An exposed strand offers backbone groups that need hydrogen-bond partners, while a greasy helix face needs shelter from water. This site on uL13, a large ribosomal subunit protein from candidate phyla bacteria, asks a nanobody to handle both, along with a neighbouring loop. All structures and binding outcomes here are computed rather than measured.

The target sequence is: MKRQSHTIDASGQVLGRMATKIAVLLQGKQKPHFVRYQDMGDFVVVKNVEKMKITGKKIGQKKYYYHSGYLGGLKELPLKKLFKKNPIEVLKKAIYGMLPKNKLRAKQIKRLKFE

The starting nanobody is: EVQLVESGGGLVQPGGSLRLSCAASGRTFSTYNMAWFRQAPGQEREFVAGIIRIYGSTLYADSVRGRFTNSRDNSKNTLYLQMNSLRAEDTAVYYCAAGSVRYRFDEREFFENGYWGQGTLVTVSS

Numbering is sequential along each chain, with no antibody scheme. Initially, the binder's CDR2 loop makes the main contacts. Its Tyr55 rests against the target's helix (Lys21, Val24, Leu25) and loop residue Gln30. The binder's next contacts follow the target's strand: Ser57 hydrogen-bonds to His6 and touches Ile8, Thr58 pairs backbones with Thr7, and Leu59 lies over Gln4, Ser5 and His6.

Does S57D+Y103L make the modelled association less stable? Yes, far less, and the starting design stays. The binder's Ser57 sits snugly against the target's His6 and Ile8, where a charged aspartate may be costly to bury. Its Tyr103, in CDR3, only grazes the target's Gln30. The variant has no reliable pose, so the explanation is an inference.

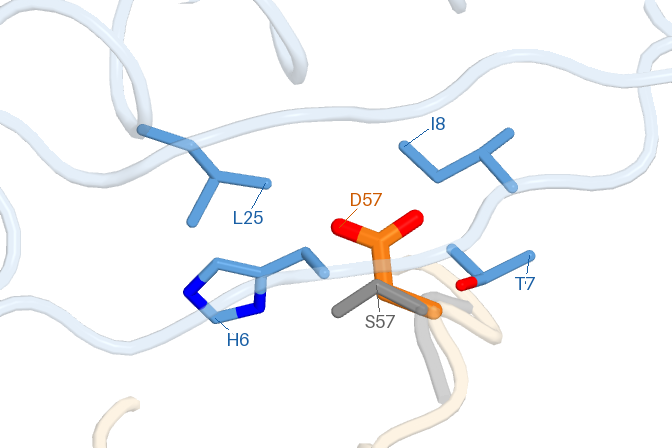
S57D laid onto the earlier pose near the target's His6 and Ile8, with the old side chain gray, the new one orange and target residues blue. These views use one predicted model apiece and draw its polar contacts as dashes; the description keeps to bonds found in a majority of the models.

Does F29L+T31D+R104Y improve complementarity with the target? No, predicted binding worsens. The binder's CDR1 residues Phe29 and Thr31 have no steady hold on the target, and its Arg104 just brushes the target's Pro32. The variant finds no convincing placement, which such slight contacts do not explain.

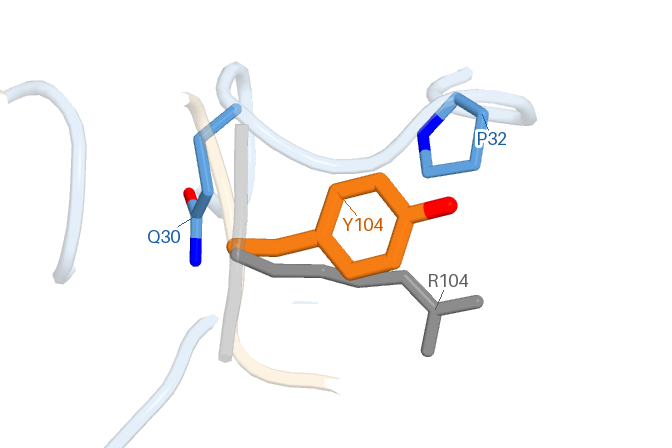
R104Y beside the target's Gln30 and Pro32.

Suppose someone swaps in Y55W+T58H+F105T. Would that be an upgrade? No, it is a predicted downgrade, with no dependable pose. Tryptophan may be too bulky where the binder's Tyr55 meets the helix. But the trial also changes the binder's strand-pairing Thr58 and its Phe105, which skims the target's Gln4, so the blame cannot be assigned.

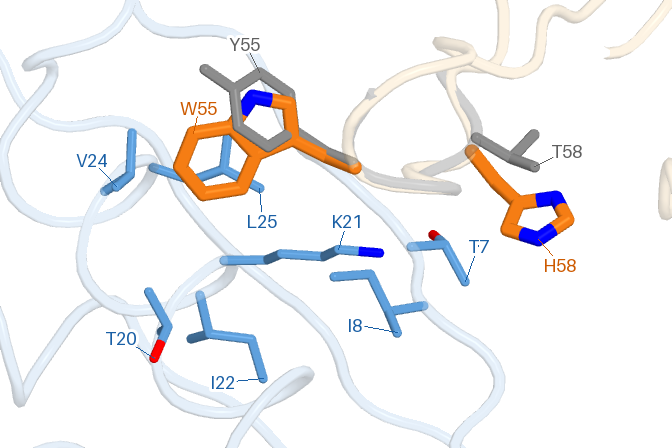
Y55W and T58H laid onto the earlier pose, with the target's Thr7, Lys21, Val24 and Leu25.

Would you agree that T58R+F105T binds better than the best design so far? The prediction disagrees: it binds far worse and has no trustworthy placement. Arginine could in principle keep the backbone bond to the target's Thr7. F105T recurs from the previous trial, hinting that the binder's Phe105 matters more than its light contact suggests.

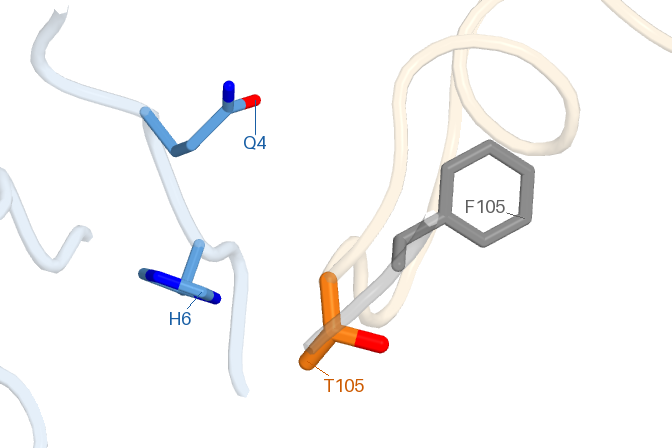
F105T near the target's Gln4 and His6.

Is binding lost with S57T+L59Y+R104I? Yes, predicted binding declines steeply, and the pose is uncertain. Threonine adds a methyl where the binder meets the target's His6 and Ile8, while tyrosine puts a long ring over Gln4 to His6. Either might crowd the strand. The binder also gives up Arg104's faint touch on the target's Pro32.

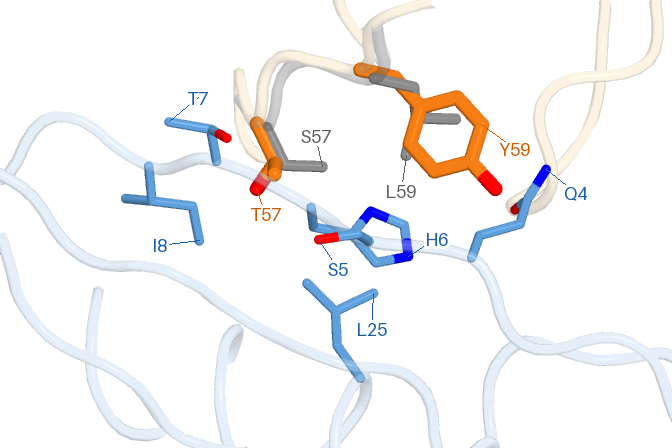
L59Y and S57T laid onto the earlier pose along the target's Gln4 to Ile8.

Is binding diminished in the Y55F+R104F variant? No, it is predicted to be enhanced, and this becomes the best design so far. The binder's Phe55 keeps tyrosine's contacts with the target's Lys21, Val24, Leu25 and Gln30, without a hydroxyl to satisfy. Its Phe104 settles onto the target's Pro32, a natural partner for an aromatic ring, and its Phe105 gains a backbone hydrogen bond to the target's Gln4. Either substitution, or both, could be responsible.

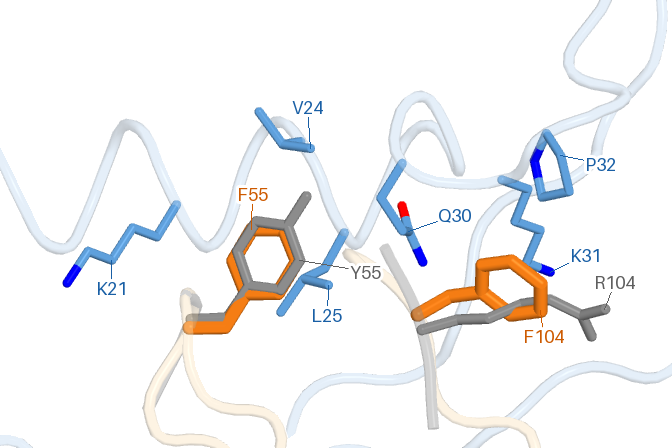
Y55F and R104F with the target's Lys21, Val24, Leu25 and Gln30 to Pro32.

Does F55Y+L59Y make the modelled association less stable? Yes, much less, with no clear pose. The starting design already accommodates Tyr55 against the helix, so suspicion falls more on L59Y, which also featured in an earlier steep decline. Leucine may simply fit the target's strand better than a rigid ring does.

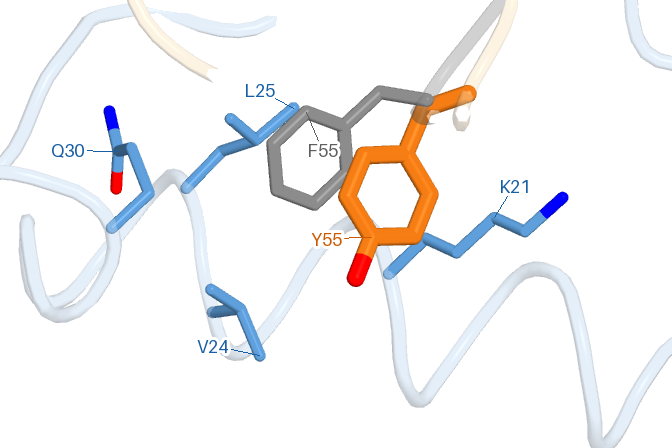
F55Y laid onto the earlier pose against the target's Lys21, Val24, Leu25 and Gln30.

Does I54R+V101P+E109P improve complementarity? Yes, predicted binding improves, and all three substitutions carry forward. The binder's Arg54 only grazes the target's Lys21, as isoleucine did, and neither the old nor the new residues at 101 and 109 make steady contact. Elsewhere in CDR3, however, Tyr103 now leans on the target's Gln30 and Phe104 reaches its Met1. Prolines restrict backbone motion, so they may hold this loop in a useful shape.

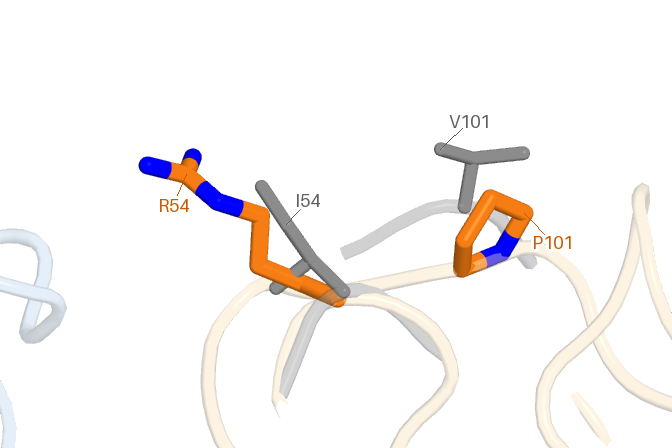
I54R and V101P, with no target residue close enough to be drawn.

Would swapping in F29I+I52N+T58L be an upgrade? No, it is a large predicted downgrade, without a credible pose. The binder's Phe29 makes no steady contact, its Ile52 hardly reaches the target's His6, and its Thr58 binds the target's Thr7 through the backbone. These contacts leave the loss unexplained, though replacing Phe29 or Ile52 could disturb the packing that supports the binder's loops.

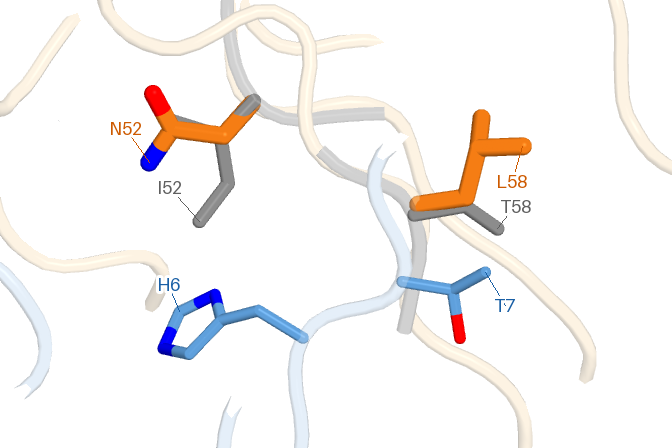
T58L and I52N near the target's His6 and Thr7.

Would you agree that P101S+F104G+P109D is a better binder than the best design so far? The prediction disagrees, finding much weaker binding and no settled placement. Glycine removes the binder's ring from the target's Met1 and Pro32, and both prolines go too. The likely result is a floppier CDR3 with less surface to offer.

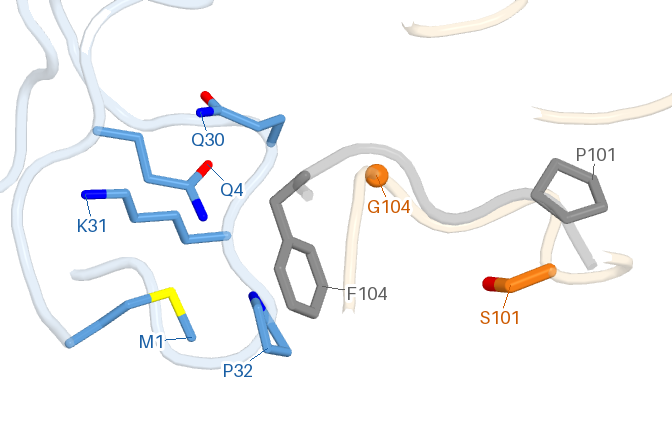
F104G and P101S laid onto the earlier pose, with the target's Met1, Gln4 and Gln30 to Pro32.

Is binding lost with S57A+F105M? Yes, it falls sharply in the prediction, and no firm pose emerges. Alanine fits wherever serine does but lacks the hydroxyl, plausibly costing the hydrogen bond to the target's His6. Methionine could still make the backbone bond to the target's Gln4, although the binder's Phe105 ring may help position it.

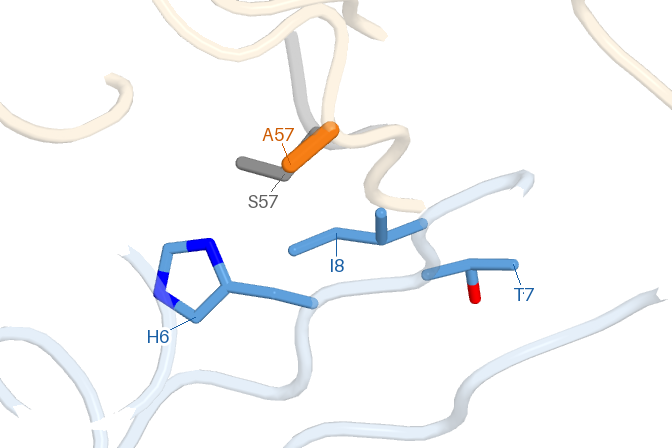
S57A laid onto the earlier pose beside the target's His6, Thr7 and Ile8.

Is binding diminished with R53Q+T58L+G99L? No, it is enhanced in the model, and this variant is now the best design so far. The binder's Leu58 keeps the backbone bond to the target's Thr7, so T58L is tolerable here despite its part in an earlier loss. Positions 53 and 99 make no steady contact before or after. The binder's Phe104 leaves Met1 and spreads across the target's Gln30, Lys31 and Pro32, while its Leu59 releases Ser5 and its Tyr103 releases Gln30. Better seating on the target's loop may outweigh those losses.

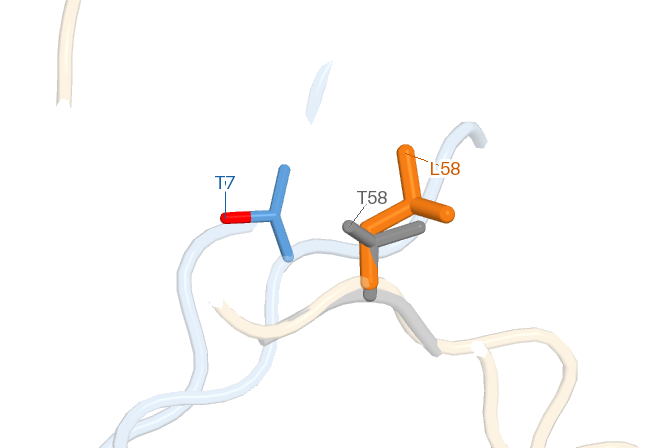
T58L next to the target's Thr7.

Does S57N+L58S+F104T make the modelled association less stable? Yes, far less. The binder's Asn57 retains serine's contacts with the target's His6 and Ile8, and its Ser58 still pairs with Thr7. But Thr104 merely brushes the target's Pro32 and His33, and Phe55 loses its contact with the target's Gln30. With the strand bonds intact, lost packing on the loop is the likeliest cause.

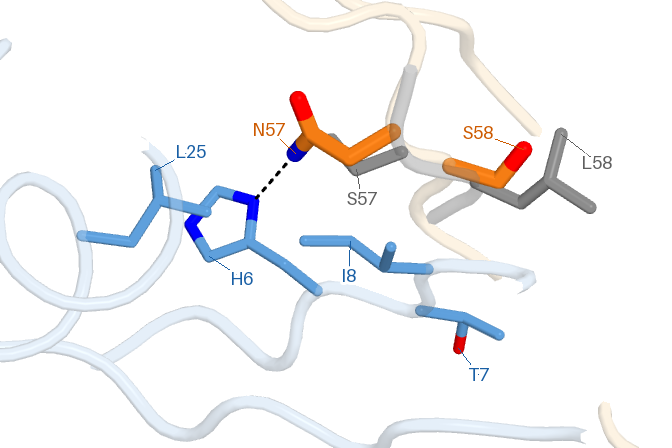
S57N and L58S with the target's His6, Thr7, Ile8 and Leu25.

Does F55Y+S57A improve complementarity? No, predicted binding worsens greatly, and the placement is unreliable. The binder gains a hydroxyl by the target's greasy Val24 and Leu25 and loses one beside His6. Both shifts seem chemically unfavorable, but neither is tested alone.

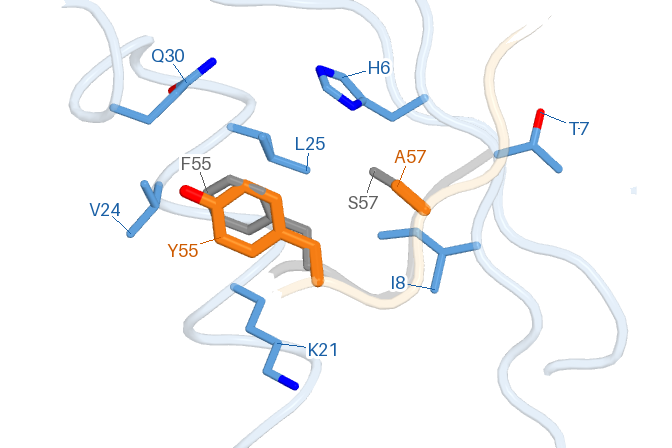
F55Y and S57A laid onto the earlier pose, with the target's His6 to Ile8, Lys21, Val24, Leu25 and Gln30.

Suppose L58E+L59Y+F104Y goes in. Is that an upgrade? No, the prediction is a large downgrade, with no convincing pose. The binder gains a charge beside the target's Thr7 and a hydroxyl on the ring covering Gln30 to Pro32. L59Y again replaces the leucine over the target's Gln4 and His6, and again accompanies a steep decline.

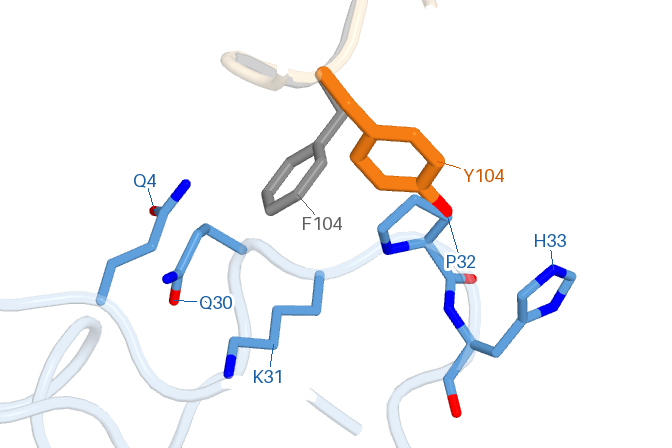
F104Y laid onto the earlier pose near the target's Gln4 and Gln30 to His33.

The best design overall carries R53Q+I54R+Y55F+T58L+G99L+V101P+R104F+E109P. It is predicted to bind far better than the start, with a confidently modelled interface.

Its sequence is: EVQLVESGGGLVQPGGSLRLSCAASGRTFSTYNMAWFRQAPGQEREFVAGIIQRFGSLLYADSVRGRFTNSRDNSKNTLYLQMNSLRAEDTAVYYCAALSPRYFFDERPFFENGYWGQGTLVTVSS

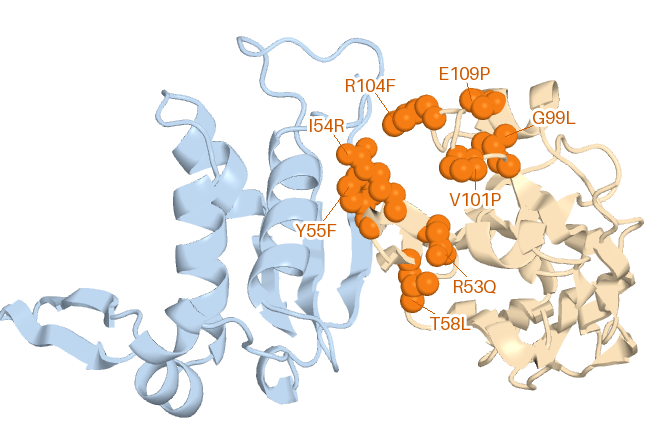
The final complex, with the target pale blue, the binder pale orange and side chains that differ from the start as orange spheres.

The predictions favor a binder that pairs with the target's strand and covers the helix and loop with nonpolar rings. They favor phenylalanine at binder position 55, against the target's Lys21, Val24, Leu25 and Gln30, and at 104, across Gln30 to Pro32. Along the strand, they favor a small hydrogen-bonding serine at 57 for His6 and leucine at 59 over Gln4 and His6. The binder's positions 58 and 105 supply backbone bonds to the target's Thr7 and Gln4, with leucine or threonine workable at 58 and phenylalanine preferred at 105. Prolines at 101 and 109 may help by steadying CDR3.

The modelled losses argue against replacing the binder's Ser57 or Phe105, putting tyrosine at 59 or a charge at 58, and shrinking Phe104. Since every trial combines substitutions, each of these preferences remains an inference.